Engineer: The target is a HEPN domain-containing protein from Thermococcus: MPDFDPKGFKLVGDYLSSLNNDSGAPPRDAINRTAVGRYYYSAFLQLREVLKNGLKKYPPSLCDKDLRDFIASLEGGSPHAAIIAFLEALKEEINDVRIRQVHNSMVYLRSLRNAADYDLKEMPEIKTPRGSEKVNFSSQSYVRKAQRKYSFVENLLDDEDGDKLEDIIRVRKNTVIDCIKRALKTLR

The starting binder is a nanobody, numbered sequentially: QVQLQESGGGLVQAGGSLRLSCAASGRNYIFVIMGWFRQAPGKEREFVTAINKKGEVLNYADSVKGRFTISRDNAKNTAYLQMNSLKPEDTAVYYCAGAFYYGTELNEEDAYWGQGTQVTVSS

Co-folded model of the target and the binder:
Amino acid sequence: MPDFDPKGFKLVGDYLSSLNNDSGAPPRDAINRTAVGRYYYSAFLQLREVLKNGLKKYPPSLCDKDLRDFIASLEGGSPHAAIIAFLEALKEEINDVRIRQVHNSMVYLRSLRNAADYDLKEMPEIKTPRGSEKVNFSSQSYVRKAQRKYSFVENLLDDEDGDKLEDIIRVRKNTVIDCIKRALKTLR
Amino acid sequence: QVQLQESGGGLVQAGGSLRLSCAASGRNYIFVIMGWFRQAPGKEREFVTAINKKGEVLNYADSVKGRFTISRDNAKNTAYLQMNSLKPEDTAVYYCAGAFYYGTELNEEDAYWGQGTQVTVSS
């Protein structure tokens, strides 16, 4: 259990999204650029913790070099790419439509966060699973879209009525190991 | 694959009632949000109502408040639209929609859609 709960970043995103456009407030573009980053990092950190905690509980008979290398990627090497590559592999192996939606949501959120952080154009163009999209960070619609993409991830992590990601990792160990091996090939 | 199938449409006189059903395929997952949209000839598709998986109604369009009631049965993975006091203005194709995200609205890009069922209200 981490000392900081990554769901706190989601709450910061919601706070920023709710700020009024009063005179003296920071530019809406800057507020929204900051907010979308919080949704991405909240989702990313939650996924990383679920993966790390579940994989570290695997028995020694499953703890080969590939598993150790993947955990190392999560802890410092290439954690963003590792999570996306794992989800890409997992969506092909588990018959659960939510996994494909979470993979697509993380790809979208990462692209949106990259534009929010680094692209100074008024209407940056991002690549998404559905193609190219121009983004207007002054518009609340893109913050609401980030919230919606975050909520797909939340549903896989916290769904009371279906299997959670942590349960898939705990129960489907051989499938998860195969997905890790495919993800490592992608990471090189 | 996720599929939605509407039923219960038809021809009815003004003042009458109809009950639409929307059955979702599969029982391994329930939609977080289910709802109804409608599209009259020559008009854009418009929101009617939506309900979350706890059975809480998210909203009703102003034009249907007090006359339409949404409900759902999670065990059957089915949503219902009870339409009372029907008016000729309610004539449209009614579409069921569902989504796997939390929120207060159904977004067209991230929702699954049924094929639609015709409702015709004659004067």
């Amino acid at each position: 259990m981490p000392d900081f709960d990554p769901k706190g970043f989601k709450l910061v995103g919601d706070y920023l999204s709710s700020l009024n456009n009063d005179s003296g407030a920071p530019p809406r573009d800057a507020i929204n650029r900051t907010a979308v980053g919080r949704y991405y990092y909240s989702a990313f950190l939650q996924l990383r913790e679920v993966l790390k905690n579940g994989l570290k509980k695997y028995p020694p008979s499953l703890c080969d070099k590939d598993l150790r290398d993947f955990i190392a990627s999560l802890e410092g090497g290439s954690p963003h790419a590792a999570i996306i590559a794992f989800l890409e592999a997992l969506k092909e192996e588990i018959n659960d439509v939510r996994i494909r939606q979470v993979h697509n949501s993380m790809v979208y959120l990462r692209s949106l966060r990259n534009a929010a952080d680094y692209d100074l154009k008024e209407m940056p163009e991002i690549k998404t699973p559905r193609g190219s999209e121009k983004v207007n960070f002054s518009s609340q619609s893109y913050v609401r879209k980030a919230q919606r993409k975050y909520s797909f991830v939340e549903n896989l992590l916290d769904d009371e009525d279906g299997d959670k990601l942590e349960d898939i990792i705990r129960v489907r160990k051989n499938t998860v190991i195969d997905c890790i091996k495919r993800a490592l090939k992608t990471l090189r | 694959q996720v599929q939605l199938q509407e039923s219960g449409g038809g021809l009815v006189q003004a003042g009458g009632s109809l009950r639409l059903s929307c059955a979702a395929s599969g029982r391994n997952y329930i939609f977080v949000i289910m709802g109804w949209f409608r599209q009259a000839p020559g008009k854009e598709r418009e929101f009617v109502t939506a309900i979350n998986k706890k059975g809480e109604v998210l909203n009703y369009a102003d034009s249907v408040k007090g006359r339409f009631t949404i409900s759902r049965d999670n065990a059957k993975n089915t949503a219902y639209l009870q339409m009372n006091s029907l008016k000729p203005e309610d004539t449209a194709v009614y579409y069921c929609a569902g989504a796997f995200y939390y929120g207060t609205e159904l977004n067209e890009e991230d929702a699954y859609w049924g094929q639609g069922t015709q409702v015709t209200v004659s004067s």

Analyst: All structures and binding changes here come from a computational model and are not measurements.

Engineer: I'm thinking about N to P at position 107, in the binder's CDR3. The asparagine rests against target R148. Worth it?

Analyst: Probably not; binding is predicted to fall sharply. The mutant has no reliable placement on the target. Proline removes a backbone hydrogen-bond donor and restricts the chain, so it may disturb the loop's shape here.

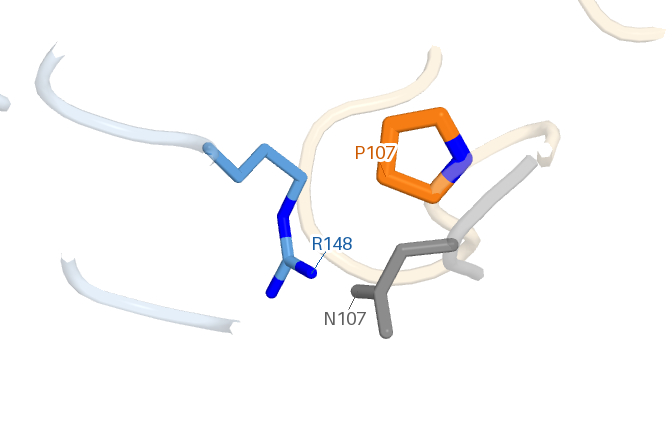
N to P at binder position 107 beside target R148, with the old side chain gray, the new one orange and the target blue. In every panel, a dashed line is a polar contact in that particular model; the text goes by what most predictions agree on, which may be fewer bonds.

Engineer: Take I to K at position 30 in CDR1, with Y to T at position 102 in CDR3. I30 touches target D161. Y102 lies against target S151, E154 and N155, hydrogen-bonding to N155 and, through its backbone, to S151. Is this mutant predicted to bind more tightly than the start?

Analyst: Yes, tighter binding is predicted, and it becomes the current lead. K30 only grazes D161. T102 keeps the S151 backbone bond and contact with N155, and adds a hydrogen bond to E154. That bond or a positive charge near D161 could help, but their effects can't be separated.

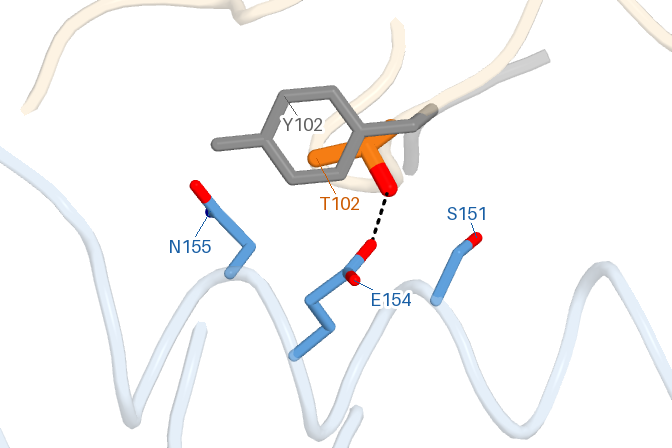
Y to T at binder position 102, with target S151, E154 and N155.

Engineer: Next is Y to N at position 112, where the CDR3 tyrosine contacts target V97 and hydrogen-bonds to Q101. Is weaker binding expected than for the current lead?

Analyst: No, better binding is expected, so the substitution stays. N112 hardly reaches either residue, while binder Y29 gains contact with target D96, and binder E109 with target R130. Removing the ring may let other parts of the loops settle closer.

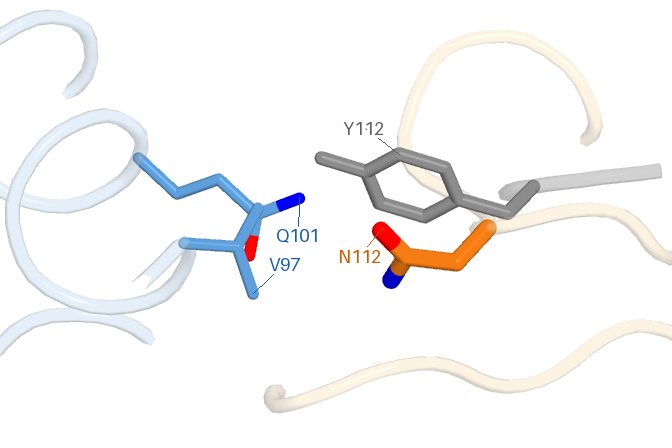
Y to N at binder position 112, with target V97 and Q101.

Engineer: Y to A at position 29 removes a CDR1 ring that lies against target D96, V97 and R98. Better, worse or a tie?

Analyst: Better, by prediction, and this is now the current lead. A29 makes no lasting contact, but binder R27 gains a salt bridge to target D163, and binder N28 hydrogen-bonds to D96 and leans on R98. The small side chain probably gives its polar neighbours room to reach this charged patch.

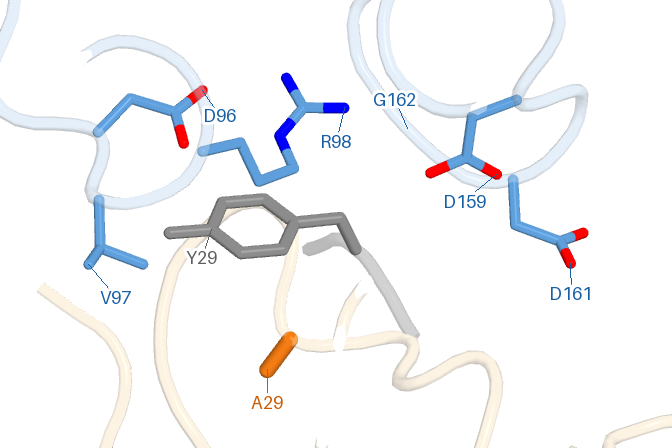
Y to A at binder position 29, with target D96, V97, R98, D159, D161 and G162.

Engineer: How should D to E at position 110 rank? This CDR3 aspartate forms salt bridges with target R148 and K149 and sits against R148 and F152.

Analyst: Far below the current lead in predicted binding. Glutamate keeps the same partners, so the contacts don't explain the drop. Its extra length might strain the fit against this helix.

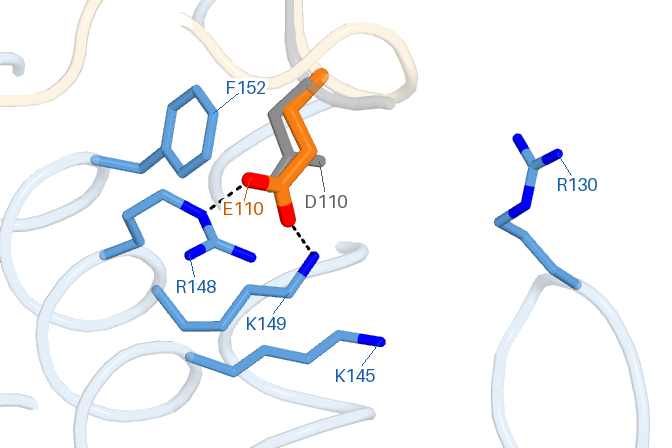
D to E at binder position 110, with target R130, K145, R148, K149 and F152.

Engineer: Is N to Q at position 112 worth making? The asparagine just brushes target V97 and Q101.

Analyst: Not for binding; little change is expected, and N112 stays. The longer glutamine settles against V97, but that contact apparently adds little.

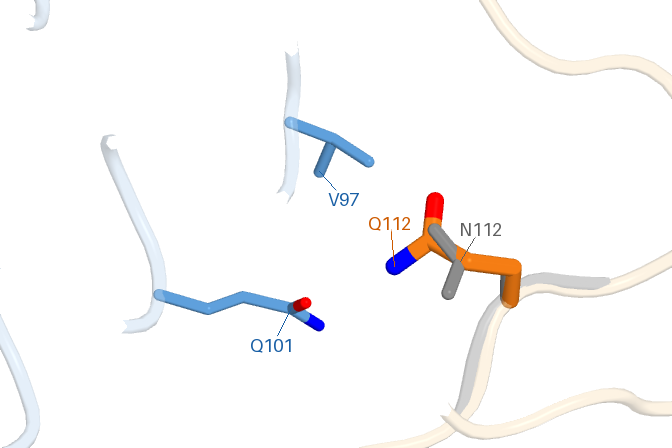
N to Q at binder position 112, with target V97 and Q101.

Engineer: Consider Y to W at position 101, with N to Y at position 112. Y101, in CDR3, lies against target R148, S151 and F152, while N112 skims V97 and Q101. Is the pair predicted to tighten binding?

Analyst: No, predicted binding is much weaker, and no dependable bound arrangement emerges. Tryptophan may be too bulky for that helix surface, and tyrosine has already fared worse than asparagine at 112. Neither substitution can be blamed alone.

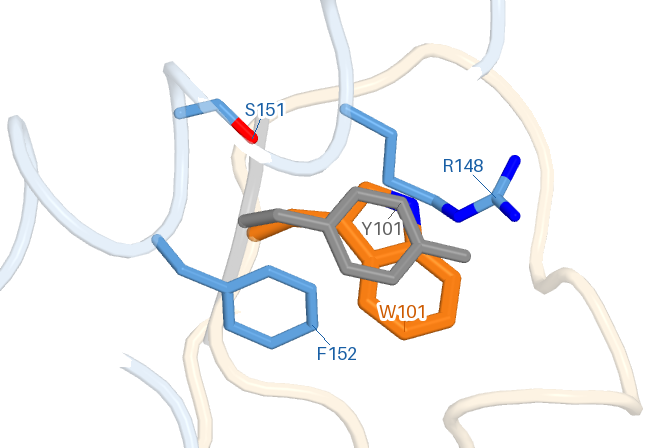
Y to W at binder position 101, with target R148, S151 and F152.

Engineer: Now F to Y at position 100. This CDR3 phenylalanine contacts target V97, R98 and F152, and its backbone hydrogen-bonds to N155. Would you expect the mutant to bind less well?

Analyst: Yes, weaker binding is predicted. The ring keeps its partners, but the N155 bond goes, and binder N28 loses its hold on target D163. Binder R27 gains a hydrogen bond to the backbone of target N95, yet comes near the like charge of target R172. Accommodating the hydroxyl may shift both loops.

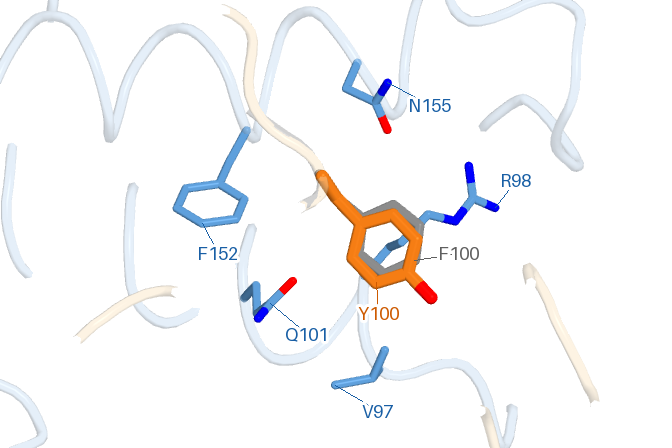
F to Y at binder position 100, with target V97, R98, Q101, F152 and N155.

Engineer: D to A at position 110 replaces the aspartate that pairs with target R148 and K149 and touches F152. Would you call it better, worse or a tie?

Analyst: Worse, by a wide predicted margin, with no trustworthy placement on the target. Alanine cannot form those salt bridges. Given the glutamate result, the site seems to need both the negative charge and aspartate's shorter reach.

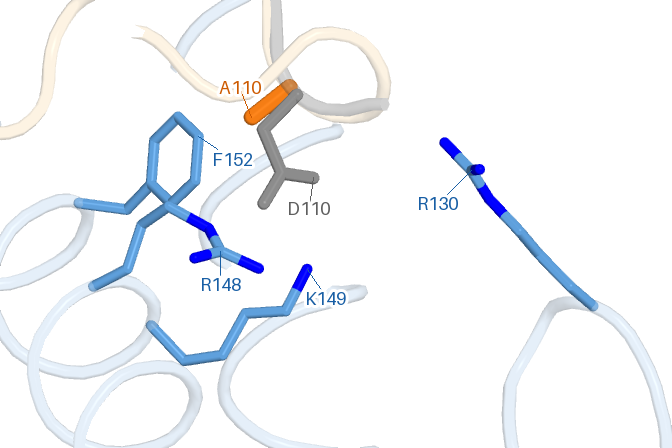
D to A at binder position 110, overlaid on the earlier design's pose, with target R130, R148, K149 and F152.

Engineer: Where does Y to T at position 101 rank? It replaces the ring lying across target R148, S151 and F152.

Analyst: Far below the current lead, as modelled. T101 hydrogen-bonds to S151 and touches F152 but no longer reaches R148. That arginine also loses a salt bridge with binder E105 and close packing with binder D110. Binder E109 pairs with it instead, and binder T102 gains a hydrogen bond to target E154, but these apparently cannot replace the ring's broad surface.

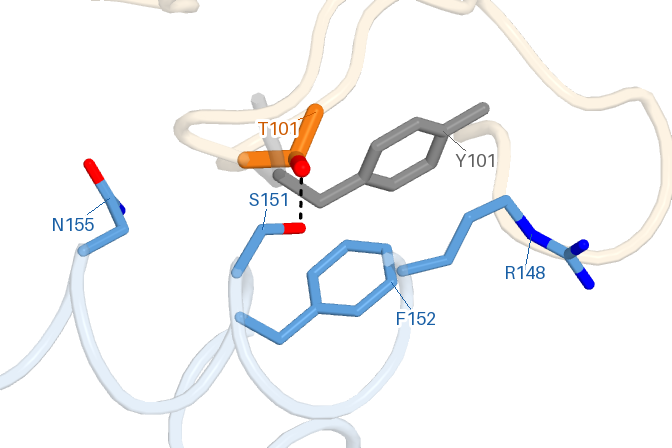
Y to T at binder position 101, with target R148, S151, F152 and N155.

Engineer: What about Y to Q at position 101, starting from those same tyrosine contacts? Worth it?

Analyst: Probably not; a large loss of binding is predicted. Glutamine still touches target R148, S151 and F152, but R148 again swaps binder E105 for E109. Binder N28 loses target D163, and binder R27 approaches target R172. Reaching the same residues seems insufficient without a flat aromatic face to lay against arginine and phenylalanine.

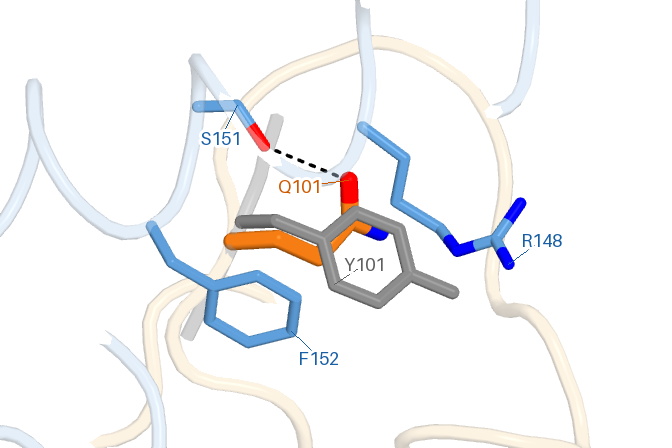
Y to Q at binder position 101, with target R148, S151 and F152.

Engineer: Is F to I at position 100 predicted to give tighter binding? The phenylalanine nestles against target V97, R98 and F152, with its backbone bonded to N155.

Analyst: No, computed binding is far weaker, and the mutant's position on the target is uncertain. Isoleucine is hydrophobic too, but branches close to the backbone. Together with the tyrosine result, that suggests a preference for a flat ring without a hydroxyl.

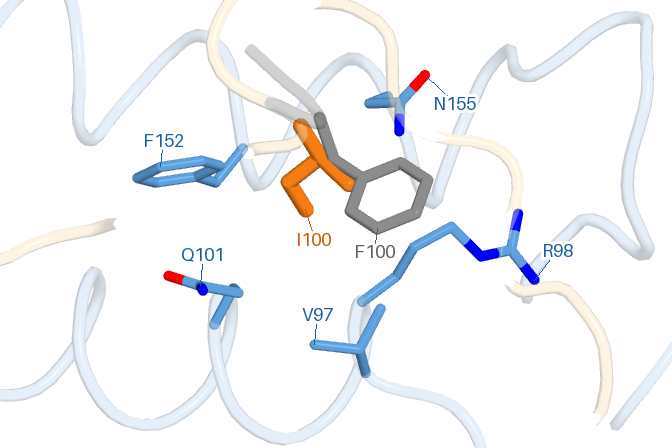
F to I at binder position 100, with target V97, R98, Q101, F152 and N155.

Engineer: Take K to L at position 30, with K to L at position 53. K30 now rests on target D161, and K53, in CDR2, forms salt bridges with target D159 and D161. Is weaker binding expected?

Analyst: Yes, much weaker binding is predicted, without a convincing model of the complex. Losing positive charge beside this acidic loop is a plausible cause, though each lysine's share is unknown.

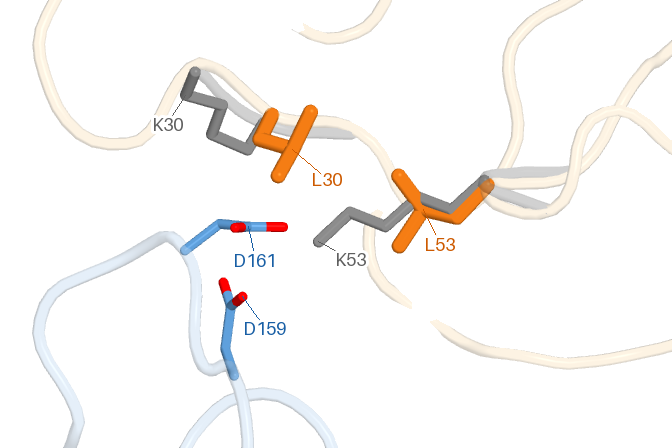
K to L at binder positions 30 and 53, overlaid on the earlier design's pose, with target D159 and D161.

Engineer: T to P at position 104 changes a CDR3 residue with no consistent target contact. Better, worse or a tie?

Analyst: Better in the predictions, making it the current lead. Proline has no consistent contact either, so direct interactions don't account for the gain. It may steady the loop in a shape suited to binding.

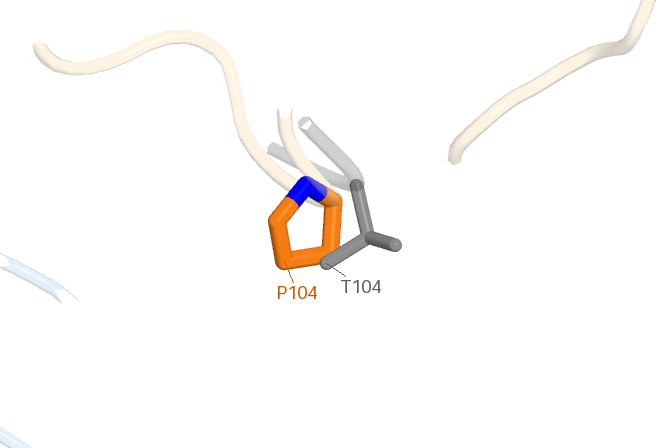
T to P at binder position 104, with no target residue close enough to draw.

Engineer: How should E to Y at position 109 rank? This CDR3 glutamate lies against target R130.

Analyst: Far below the current lead in predicted binding. Y109 makes a backbone hydrogen bond to R130, and binder N112 gains a hydrogen bond to target Q101, but binder N28 lets go of target D163. That loss may matter, as may removing a negative charge near the target's basic residues.

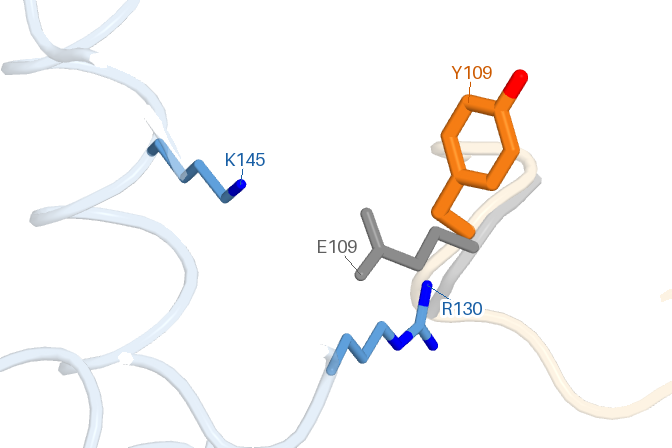
E to Y at binder position 109, with target R130 and K145.

Engineer: Which design comes out best overall?

Analyst: The one carrying Y to A at position 29, I to K at position 30, Y to T at position 102, T to P at position 104 and Y to N at position 112. It is predicted to bind far better than the start, with a confidently modelled interface.

Its sequence is: QVQLQESGGGLVQAGGSLRLSCAASGRNAKFVIMGWFRQAPGKEREFVTAINKKGEVLNYADSVKGRFTISRDNAKNTAYLQMNSLKPEDTAVYYCAGAFYTGPELNEEDANWGQGTQVTVSS

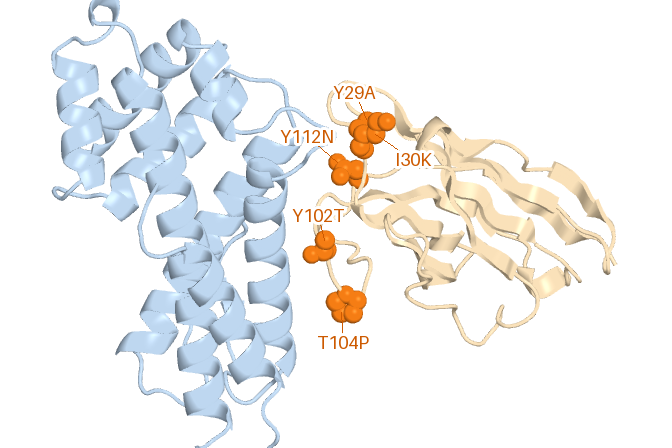
The whole final complex, with the target pale blue, the binder pale orange and side chains that differ from the start as orange spheres.

Engineer: So what does this target want from a binder?

Analyst: The predictions favor an aromatic centre flanked by matching charges. Binder F100 covers target V97, R98 and F152, and binder Y101 covers target R148, S151 and F152. On the basic side, they favor a short aspartate at binder position 110 for target R148 and K149, with binder E105 and E109 meeting target R148 and R130. On the acidic side, binder R27, N28, K30 and K53 engage the target loop carrying D159, D161 and D163.

Around that centre, they favor smaller residues over tyrosine at binder positions 29 and 112, threonine at 102 in company with K30, and proline at 104. They argue against proline at 107, replacing either central ring, lengthening D110, or stripping the charges on either flank.